# Side-chain substitutions in a minibinder against a group II intron maturase domain

A surface that mixes lysines and arginines with exposed aromatic and aliphatic groups poses a chemical problem: a binder must cover the nonpolar patches without stranding the nearby charges away from water. The helical site studied here, on a group II intron maturase-specific domain-containing protein from Eubacteriales, was such a surface. All structures and outcomes were computed predictions, with no experimental check.

Target sequence: MYDGKDGFDFLGFHHRRSQMETRKGRRYTTTALVPSKKAKKAMREKIKEVFQSRSSLLLEVQEVVRILNPKIVGLRNYYGLKHAKKALNTLDWYVTKRLILWYNMKHQKKRRLGGYRKIVHLLDSAGLKKLAA

Starting binder sequence: SLKEDFEEYKERKEDLIEIFLDDGEYEEAKKFFNIVMEYLVEYFEKRGEEEFAKEVKEIFEELIRIIEANQ

Modelled complex:
């Protein structure tokens, strides 16, 4: 493990060393991990990919959620350390943005705007998972 | 509540703009802000909260102008 002052990027994290102390007074070194800028952009690209094909407009909400949830769980499991909560909350906002845009495009002839609240409720009912949970 | 949701947008608007600009998603950002703005303004106006609806409109129109200025 490295000194936290000169941290490094590895596997999508910025690694910083931190000194910790057990309750018995022993000192040990651990790594503080935050998502790198490159990793955050890659996470957004993974979400964006779900919506890039026009064929996504043929899917129902439940089907889109079924595709998103494994990606969300995987991202949360890999990046969901205590230092990453703000970044994951921001990514949850990005997921919501993409779903609102998708829903609006899917229903543009039948509904000018689907209520923002209605879309959020539909996503919750379909079991959409949260990154920052 | 929708008021709490709006306050979170207002508090974090720079983060959201930074993401849209960093990824080059200008038209998507403007469409997103318009969708949310129109919904929230209508919601609050129907409930007699015209001053709050005016604040909502002002904030989201400013966000759209920022995106347009950076295209």
């Amino acid at each position: 493990m490295y000194d936290g002052k000169d941290g490094f990027d590895f596997l999508g994290f910025h690694h910083r060393r931190s000194q910790m102390e057990t309750r018995k007074g022993r000192r040990y070194t651990t790594t503080a991990l935050v998502p790198s800028k490159k990793a955050k952009k890659a996470m957004r690209e993974k979400i964006k990919e779900v919506f890039q094909s026009r064929s996504s407009l043929l899917l129902e909400v439940q089907e889109v959620v079924r595709i998103l949830n494994p990606k969300i769980v995987g991202l949360r499991n890999y990046y969901g350390l205590k230092h990453a909560k703000k970044a994951l909350n921001t990514l949850d906002w990005y997921v919501t943005k993409r779903l609102i845009l998708w829903y609006n495009m899917k229903h543009q002839k039948k509904r000018r705007l689907g209520g923002y609240r209605k879309i959020v409720h539909l996503l919750d009912s379909a079991g959409l998972k949260k990154l920052a949970a | 509540s929708l008021k709490e949701d709006f306050e979170e947008y207002k508090e974090r608007k720079e983060d959201l703009i930074e993401i849209f600009l960093d990824d080059g998603e200008y038209e998507e950002a403007k469409k997103f802000f318009n969708i949310v703005m129109e919904y929230l303004v209508e919601y609050f106006e129907k409930r007699g909260e015209e001053e709050f609806a005016k604040e909502v409109k002002e904030i989201f129109e400013e966000l759209i102008r920022i995106i347009e200025a950076n295209q």

The 71-residue binder met the target through its first helix (including positions 2 to 23), a loop carrying Glu25, and its second helix (including positions 28 to 39). Each mutant was made from, and compared with, the baseline, meaning the best design up to that point. Residues belong to the binder unless assigned to the target.

## Tyrosine in place of Phe20 and Glu25, tryptophan in place of Asp22

Phe20 lay against target Lys97, and Asp22 paired with target Arg44. Glu25 formed salt bridges to target Lys48, Lys97 and Arg98 and a hydrogen bond to target Tyr94. The mutant was predicted to bind far more weakly. It could not be placed reliably, perhaps because aromatic rings could not replace the lost charge pairs.

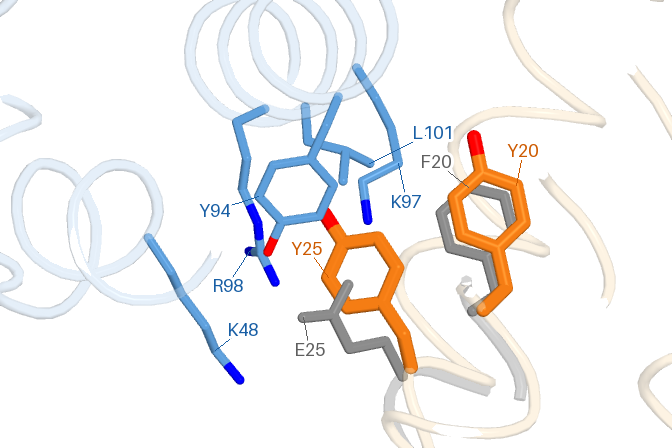
Tyrosine in place of Glu25 and Phe20, overlaid on the baseline pose by target Lys48, Tyr94, Lys97 and Arg98, with old side chains gray, new ones orange and target residues blue. Here and below, any dashes link polar atoms that lie close in one sampled model; a bond that most other predictions lack is treated as absent in the text.

## Phenylalanine in place of Leu2, glycine in place of Arg12, tryptophan in place of Phe32

Leu2 touched target Arg117, Arg12 hydrogen-bonded to target Asn89 and Thr90, and Phe32 rested on target Lys97, Ile100 and Leu101. The modelled interface deteriorated sharply, leaving no dependable arrangement. Glycine may have loosened the first helix, or the indole may have been too large.

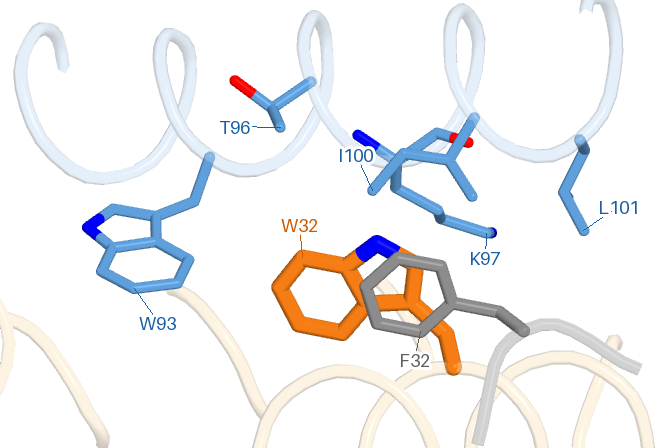
Tryptophan in place of Phe32, among target Trp93, Lys97, Ile100 and Leu101.

## Arginine in place of Leu16, aspartate in place of Phe20

One helical turn apart, Leu16 and Phe20 contacted target Trp93 and Lys97, respectively. Replacing both was predicted to be highly damaging, and the binder's position became uncertain. Arginine may have been a poor substitute for leucine on a ring surrounded by positive charge, although this mutant did not separate the substitutions.

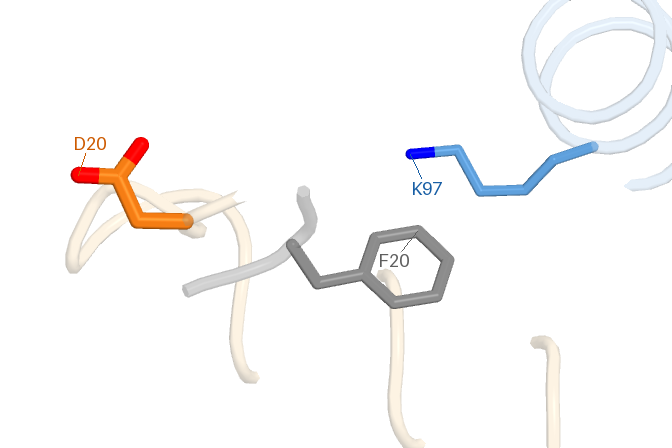
Aspartate in place of Phe20, overlaid on the baseline pose beside target Lys97.

## Phenylalanine in place of Glu8, glutamate in place of Asp23, tyrosine in place of Glu25

Glu8 touched target Trp93, Asp23 paired with target Arg44, and Glu25 engaged the target's basic cluster of Lys48, Lys97 and Arg98. The substitutions were predicted to weaken binding.

The binder shifted, with Phe8 against target His15, Asn89 and Trp93, and Glu23 reaching target Tyr94 and Arg98. Tyr25 touched only target Leu101. These contacts probably did not repay the loss of the loop's salt bridges.

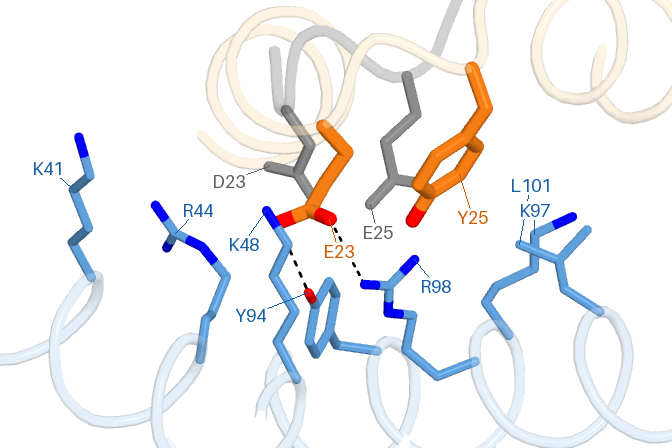
Glutamate in place of Asp23 and tyrosine in place of Glu25, near target Arg44, Tyr94, Arg98 and Leu101.

## Aspartate in place of Leu2, lysine in place of Glu25

Leu2 leaned on target Arg117, while Glu25 supplied a carboxylate to the basic cluster. Predicted binding was severely impaired, and no credible complex emerged. A lysine facing the target's own lysines and arginine would plausibly have been repelled.

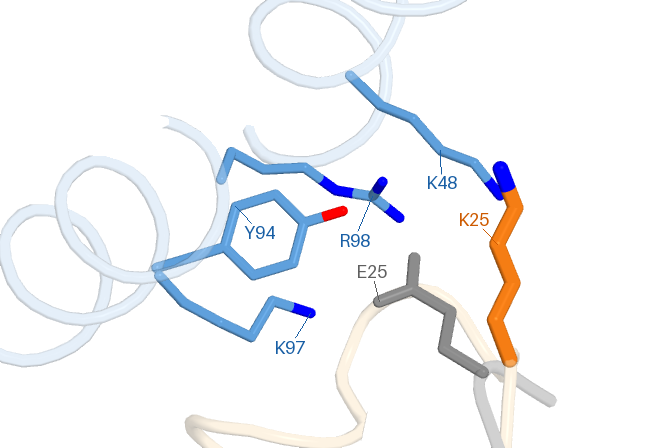
Lysine in place of Glu25, overlaid on the baseline pose by target Lys48, Tyr94, Lys97 and Arg98.

## Asparagine in place of Glu8, proline in place of Asp22, aspartate in place of Glu25

Glu8 met target Trp93, Asp22 target Arg44, and Glu25 the basic cluster. The modelled interface deteriorated, and new contacts could not be assigned. Proline, which lacks a backbone amide hydrogen, may have distorted the end of the helix, while aspartate kept the loop's charge but shortened its reach.

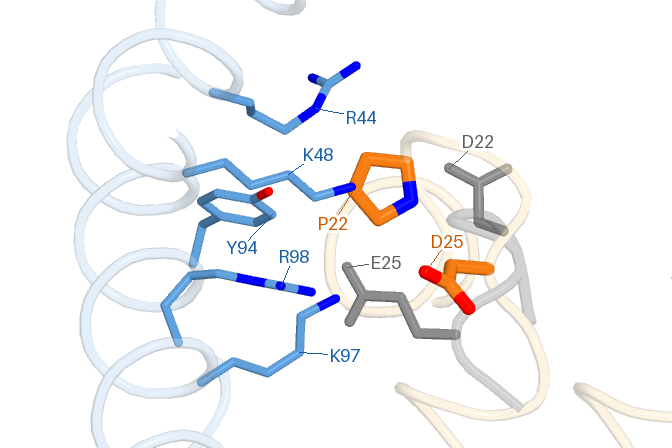
Aspartate in place of Glu25 and proline in place of Asp22, with target Arg44, Lys48, Lys97 and Arg98.

## Arginine in place of Tyr9, tryptophan in place of Phe20, lysine in place of Glu28

The original side chains lay against target Trp93, Lys97 and Leu101, respectively. Much weaker binding was predicted, with no settled orientation. Adding positive charge opposite a basic surface was a likely burden, though the bulk of tryptophan could also have contributed.

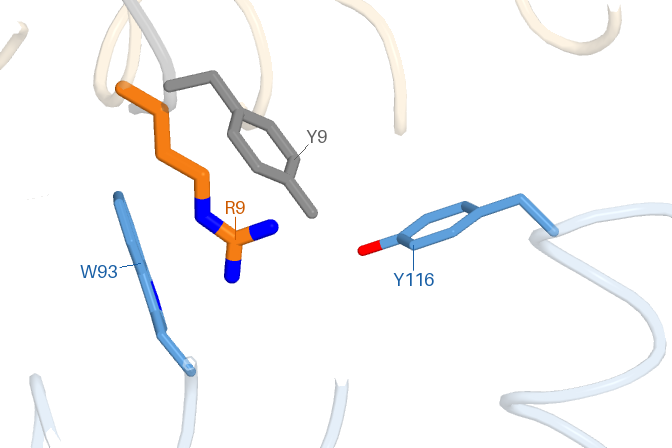
Arginine in place of Tyr9, overlaid on the baseline pose near target Trp93 and Tyr116.

## Serine in place of Ile19, methionine in place of Asp22, histidine in place of Lys31

Ile19 nestled among target Arg44, Thr90 and Tyr94, Asp22 paired with that arginine, and Lys31 touched target Leu101. This combination was predicted to impair binding greatly. No trustworthy placement remained, possibly because serine was too small and polar to fill in for isoleucine just as a neighbouring salt bridge was removed.

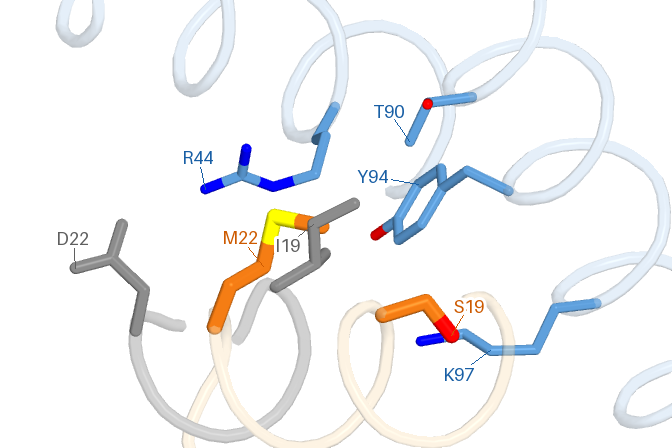
Serine in place of Ile19 and methionine in place of Asp22, beside target Arg44, Thr90 and Tyr94.

## Methionine in place of Asp22, tyrosine in place of Glu28

Asp22 formed a salt bridge to target Arg44, and Glu28 rested on target Leu101. The mutant was predicted to bind more weakly, and its geometry was unresolved. Both substitutions removed an acid, which may have reduced attraction to the target.

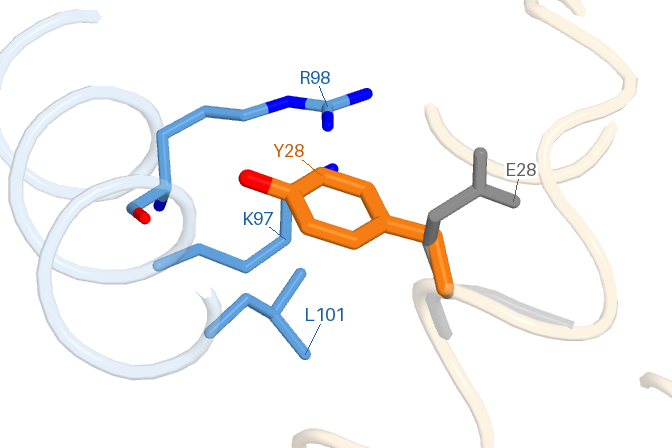
Tyrosine in place of Glu28, overlaid on the baseline pose by target Lys97, Arg98 and Leu101.

## Glutamine in place of Ser1 and Asp23

The terminal Ser1 only grazed target Arg117, whereas Asp23 paired with target Arg44. The modelled interface deteriorated greatly, and the binder had no well-defined position. Loss of the Asp23 charge seemed the likelier cause, since an amide can form hydrogen bonds but not a salt bridge.

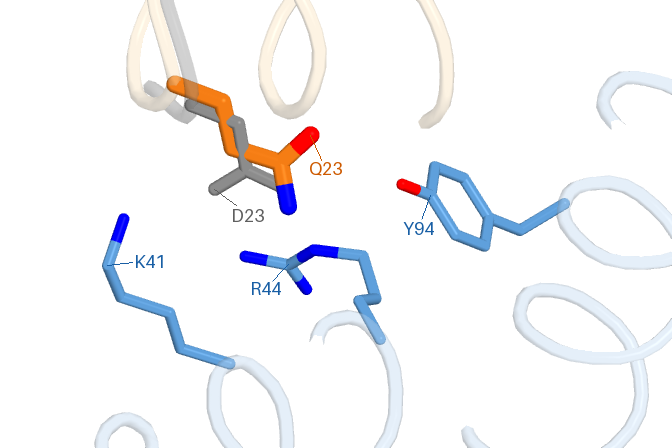
Glutamine in place of Asp23, overlaid on the baseline pose near target Lys41, Arg44 and Tyr94.

## Aspartate in place of Phe20, leucine in place of Ile35

Phe20 lay along target Lys97, and Ile35 contacted target Ile100, Asn104 and Leu113. The pair was predicted to strengthen binding greatly, and this mutant replaced the starting design as the baseline.

Asp20 formed a salt bridge to target Lys97, and another appeared between Asp15 and target Lys86. Leu35 kept target Asn104 and Leu113 but lost Ile100. Pairing with the lysine's charge was a plausible source of the gain, although neither substitution was tested alone. The earlier loss with Asp20 now pointed toward its companion, Arg16.

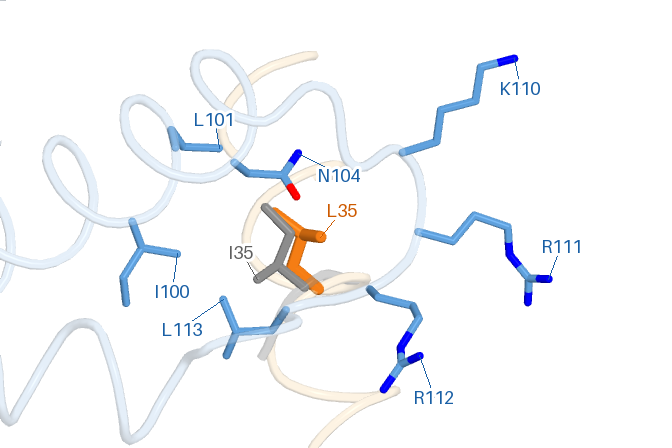
Leucine in place of Ile35, among target Ile100, Leu101, Asn104 and Leu113.

## Glutamate in place of Asp23, aspartate in place of Glu28, phenylalanine in place of Lys31

Asp23 paired with target Arg44, while Glu28 and Lys31 both touched target Leu101. The substitutions were predicted to be damaging.

Glu23 kept target Arg44 and added Tyr94 and Arg98. Asp28 and Phe31 stayed on target Leu101, with Phe31 also meeting target Asn104. However, Glu25 lost its bonds to target Tyr94 and Lys97, and Asp22 lost a salt bridge to target Lys37. The longer Glu23 may have competed with the loop for the same partners.

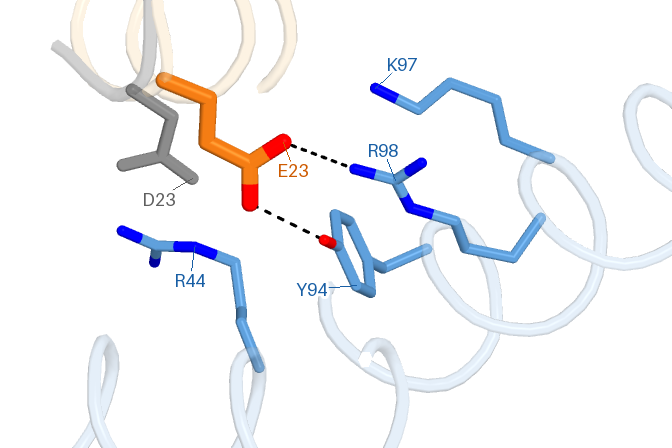
Glutamate in place of Asp23 by target Arg44, Tyr94, Lys97 and Arg98, with the baseline overlaid on the mutant's pose.

## Serine in place of Ala29 and Val36

Ala29 had no consistent target contact, and Val36 only brushed target Leu113. Predicted binding weakened drastically, with no reliable docking. The contacts did not explain this; the polar serines may have disturbed the second helix or its packing within the binder.

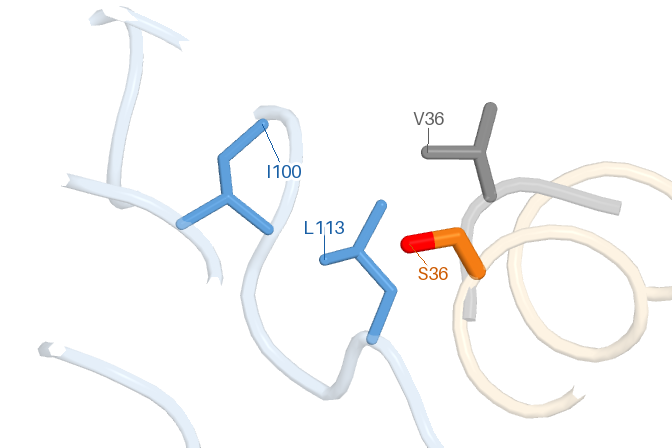
Serine in place of Val36, overlaid on the baseline pose near target Ile100 and Leu113.

## Aspartate in place of Glu28, glutamate in place of Lys31, isoleucine in place of Leu35

Glu28 and Lys31 lay against target Leu101, and Leu35 against target Asn104 and Leu113. The modelled interface improved, and all three substitutions entered the baseline.

Asp28 gained a salt bridge to target Arg98 and Glu31 a hydrogen bond to target Asn104, both still touching target Leu101. The restored Ile35 met target Ile100 and Asn104. Exchanging a base for an acid probably suited this surface, but the credit could not be divided, and Asp28 had not formed that bridge alongside Glu23 and Phe31.

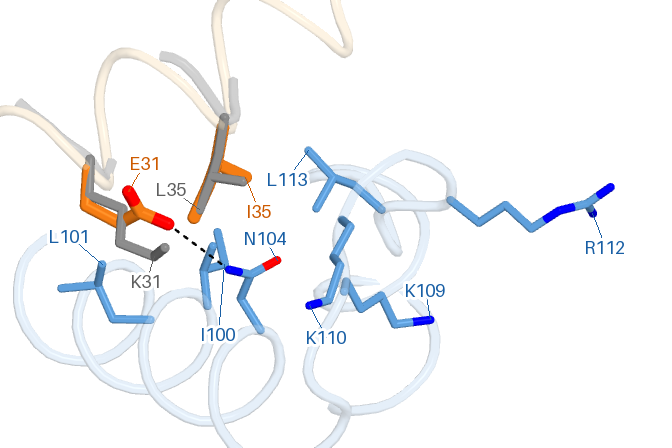
Isoleucine in place of Leu35 and glutamate in place of Lys31, with target Ile100, Leu101, Asn104 and Leu113.

## Threonine in place of Asp28, lysine in place of Phe32

Asp28 paired with target Arg98, and Phe32 covered target Trp93, Lys97, Ile100 and Leu101. The mutant was predicted to bind much more weakly. It sat differently, with Lys32 on target Tyr78 and Thr28 skimming target Asn77 and Tyr78. A charged side chain on the hydrophobic patch, together with the lost acid, probably disfavored the original site.

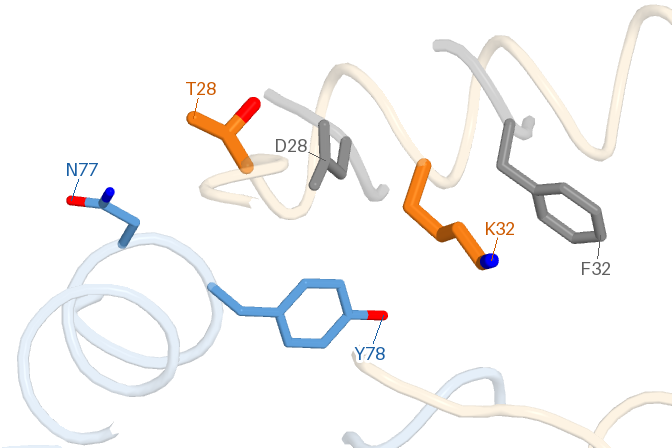
Lysine in place of Phe32 and threonine in place of Asp28 by target Asn77 and Tyr78, with the baseline overlaid on the mutant's pose.

## Tyrosine in place of Leu16, phenylalanine in place of Glu31

Leu16 rested on target Trp93, while Glu31 touched target Leu101 and hydrogen-bonded to target Asn104. The two aromatics were predicted to impair binding severely, and no clear complex formed. Tyrosine may have crowded the tryptophan, and phenylalanine offered neither the charge nor the hydrogen bond of glutamate.

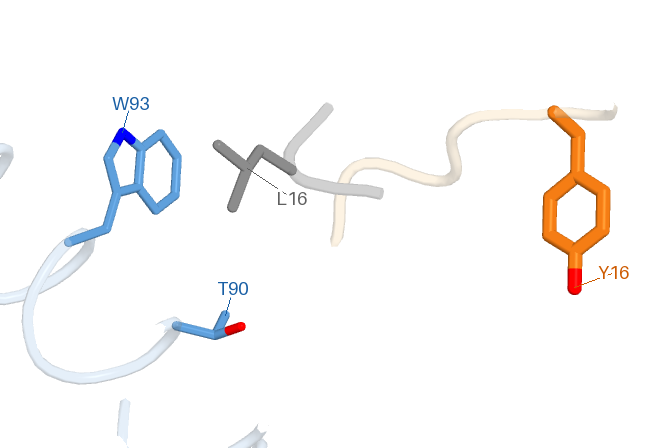
Tyrosine in place of Leu16, overlaid on the baseline pose beside target Thr90 and Trp93.

## Glutamate in place of Asp20, leucine in place of Ile35, asparagine in place of Tyr39

Asp20 paired with target Lys97, Ile35 met target Ile100 and Asn104, and Tyr39 lay against target Arg117. A large deterioration of the modelled interface followed, leaving the contacts undefined. Leu35 had been accommodated before, so suspicion fell on the longer acid or the lost aromatic ring.

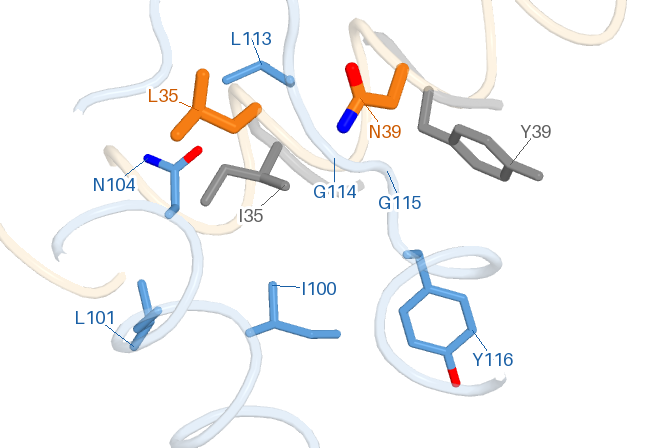
Asparagine in place of Tyr39 and leucine in place of Ile35, overlaid on the baseline pose near target Ile100, Asn104, Leu113 and Tyr116.

## The final design and the preferences of the site

The best design carried aspartate in place of Phe20 and Glu28, and glutamate in place of Lys31. It was predicted to bind far more tightly than the starting design.

Final binder sequence: SLKEDFEEYKERKEDLIEIDLDDGEYEDAKEFFNIVMEYLVEYFEKRGEEEFAKEVKEIFEELIRIIEANQ

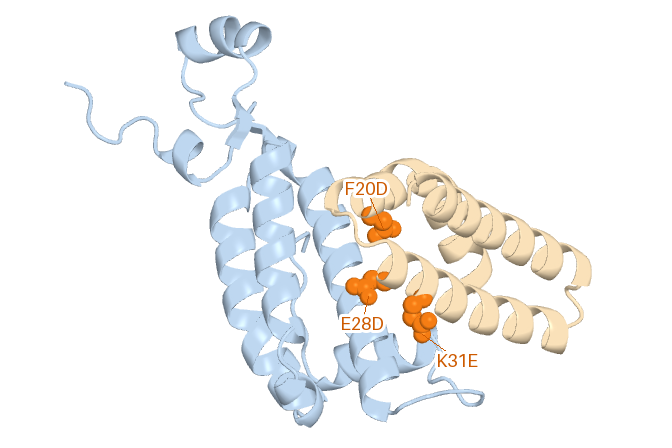
The whole final complex, with the target pale blue, the binder pale orange and side chains differing from the start as orange spheres.

The predictions favored a hydrophobic centre bordered by acids. At the centre, the Phe32 ring covered target Trp93, Lys97, Ile100 and Leu101. Aliphatic side chains supported it: Leu16 on target Trp93, Ile19 on target Arg44 and Thr90, Ile35 on target Ile100, and Val36 on target Tyr116. Farther out, the Tyr39 ring met target Arg117.

Around this centre, the favored arrangement had Glu25 reaching target Lys48, Tyr94, Lys97 and Arg98, and Glu31 hydrogen-bonding to target Asn104. Aspartates at positions 20, 23 and 28 paired with target Lys97, Arg44 and Arg98, respectively, and those at 5, 15 and 22 with target Arg117, Lys86 and Lys37.

The predictions disfavored mutants that removed these acids, added positive charge to the binding face, or put polar or bulkier groups at the hydrophobic centre. Length appeared to matter as well as charge, with aspartate preferred at positions 20 and 23 and glutamate at 25. Because every mutant combined substitutions, these preferences at single positions remained inferences.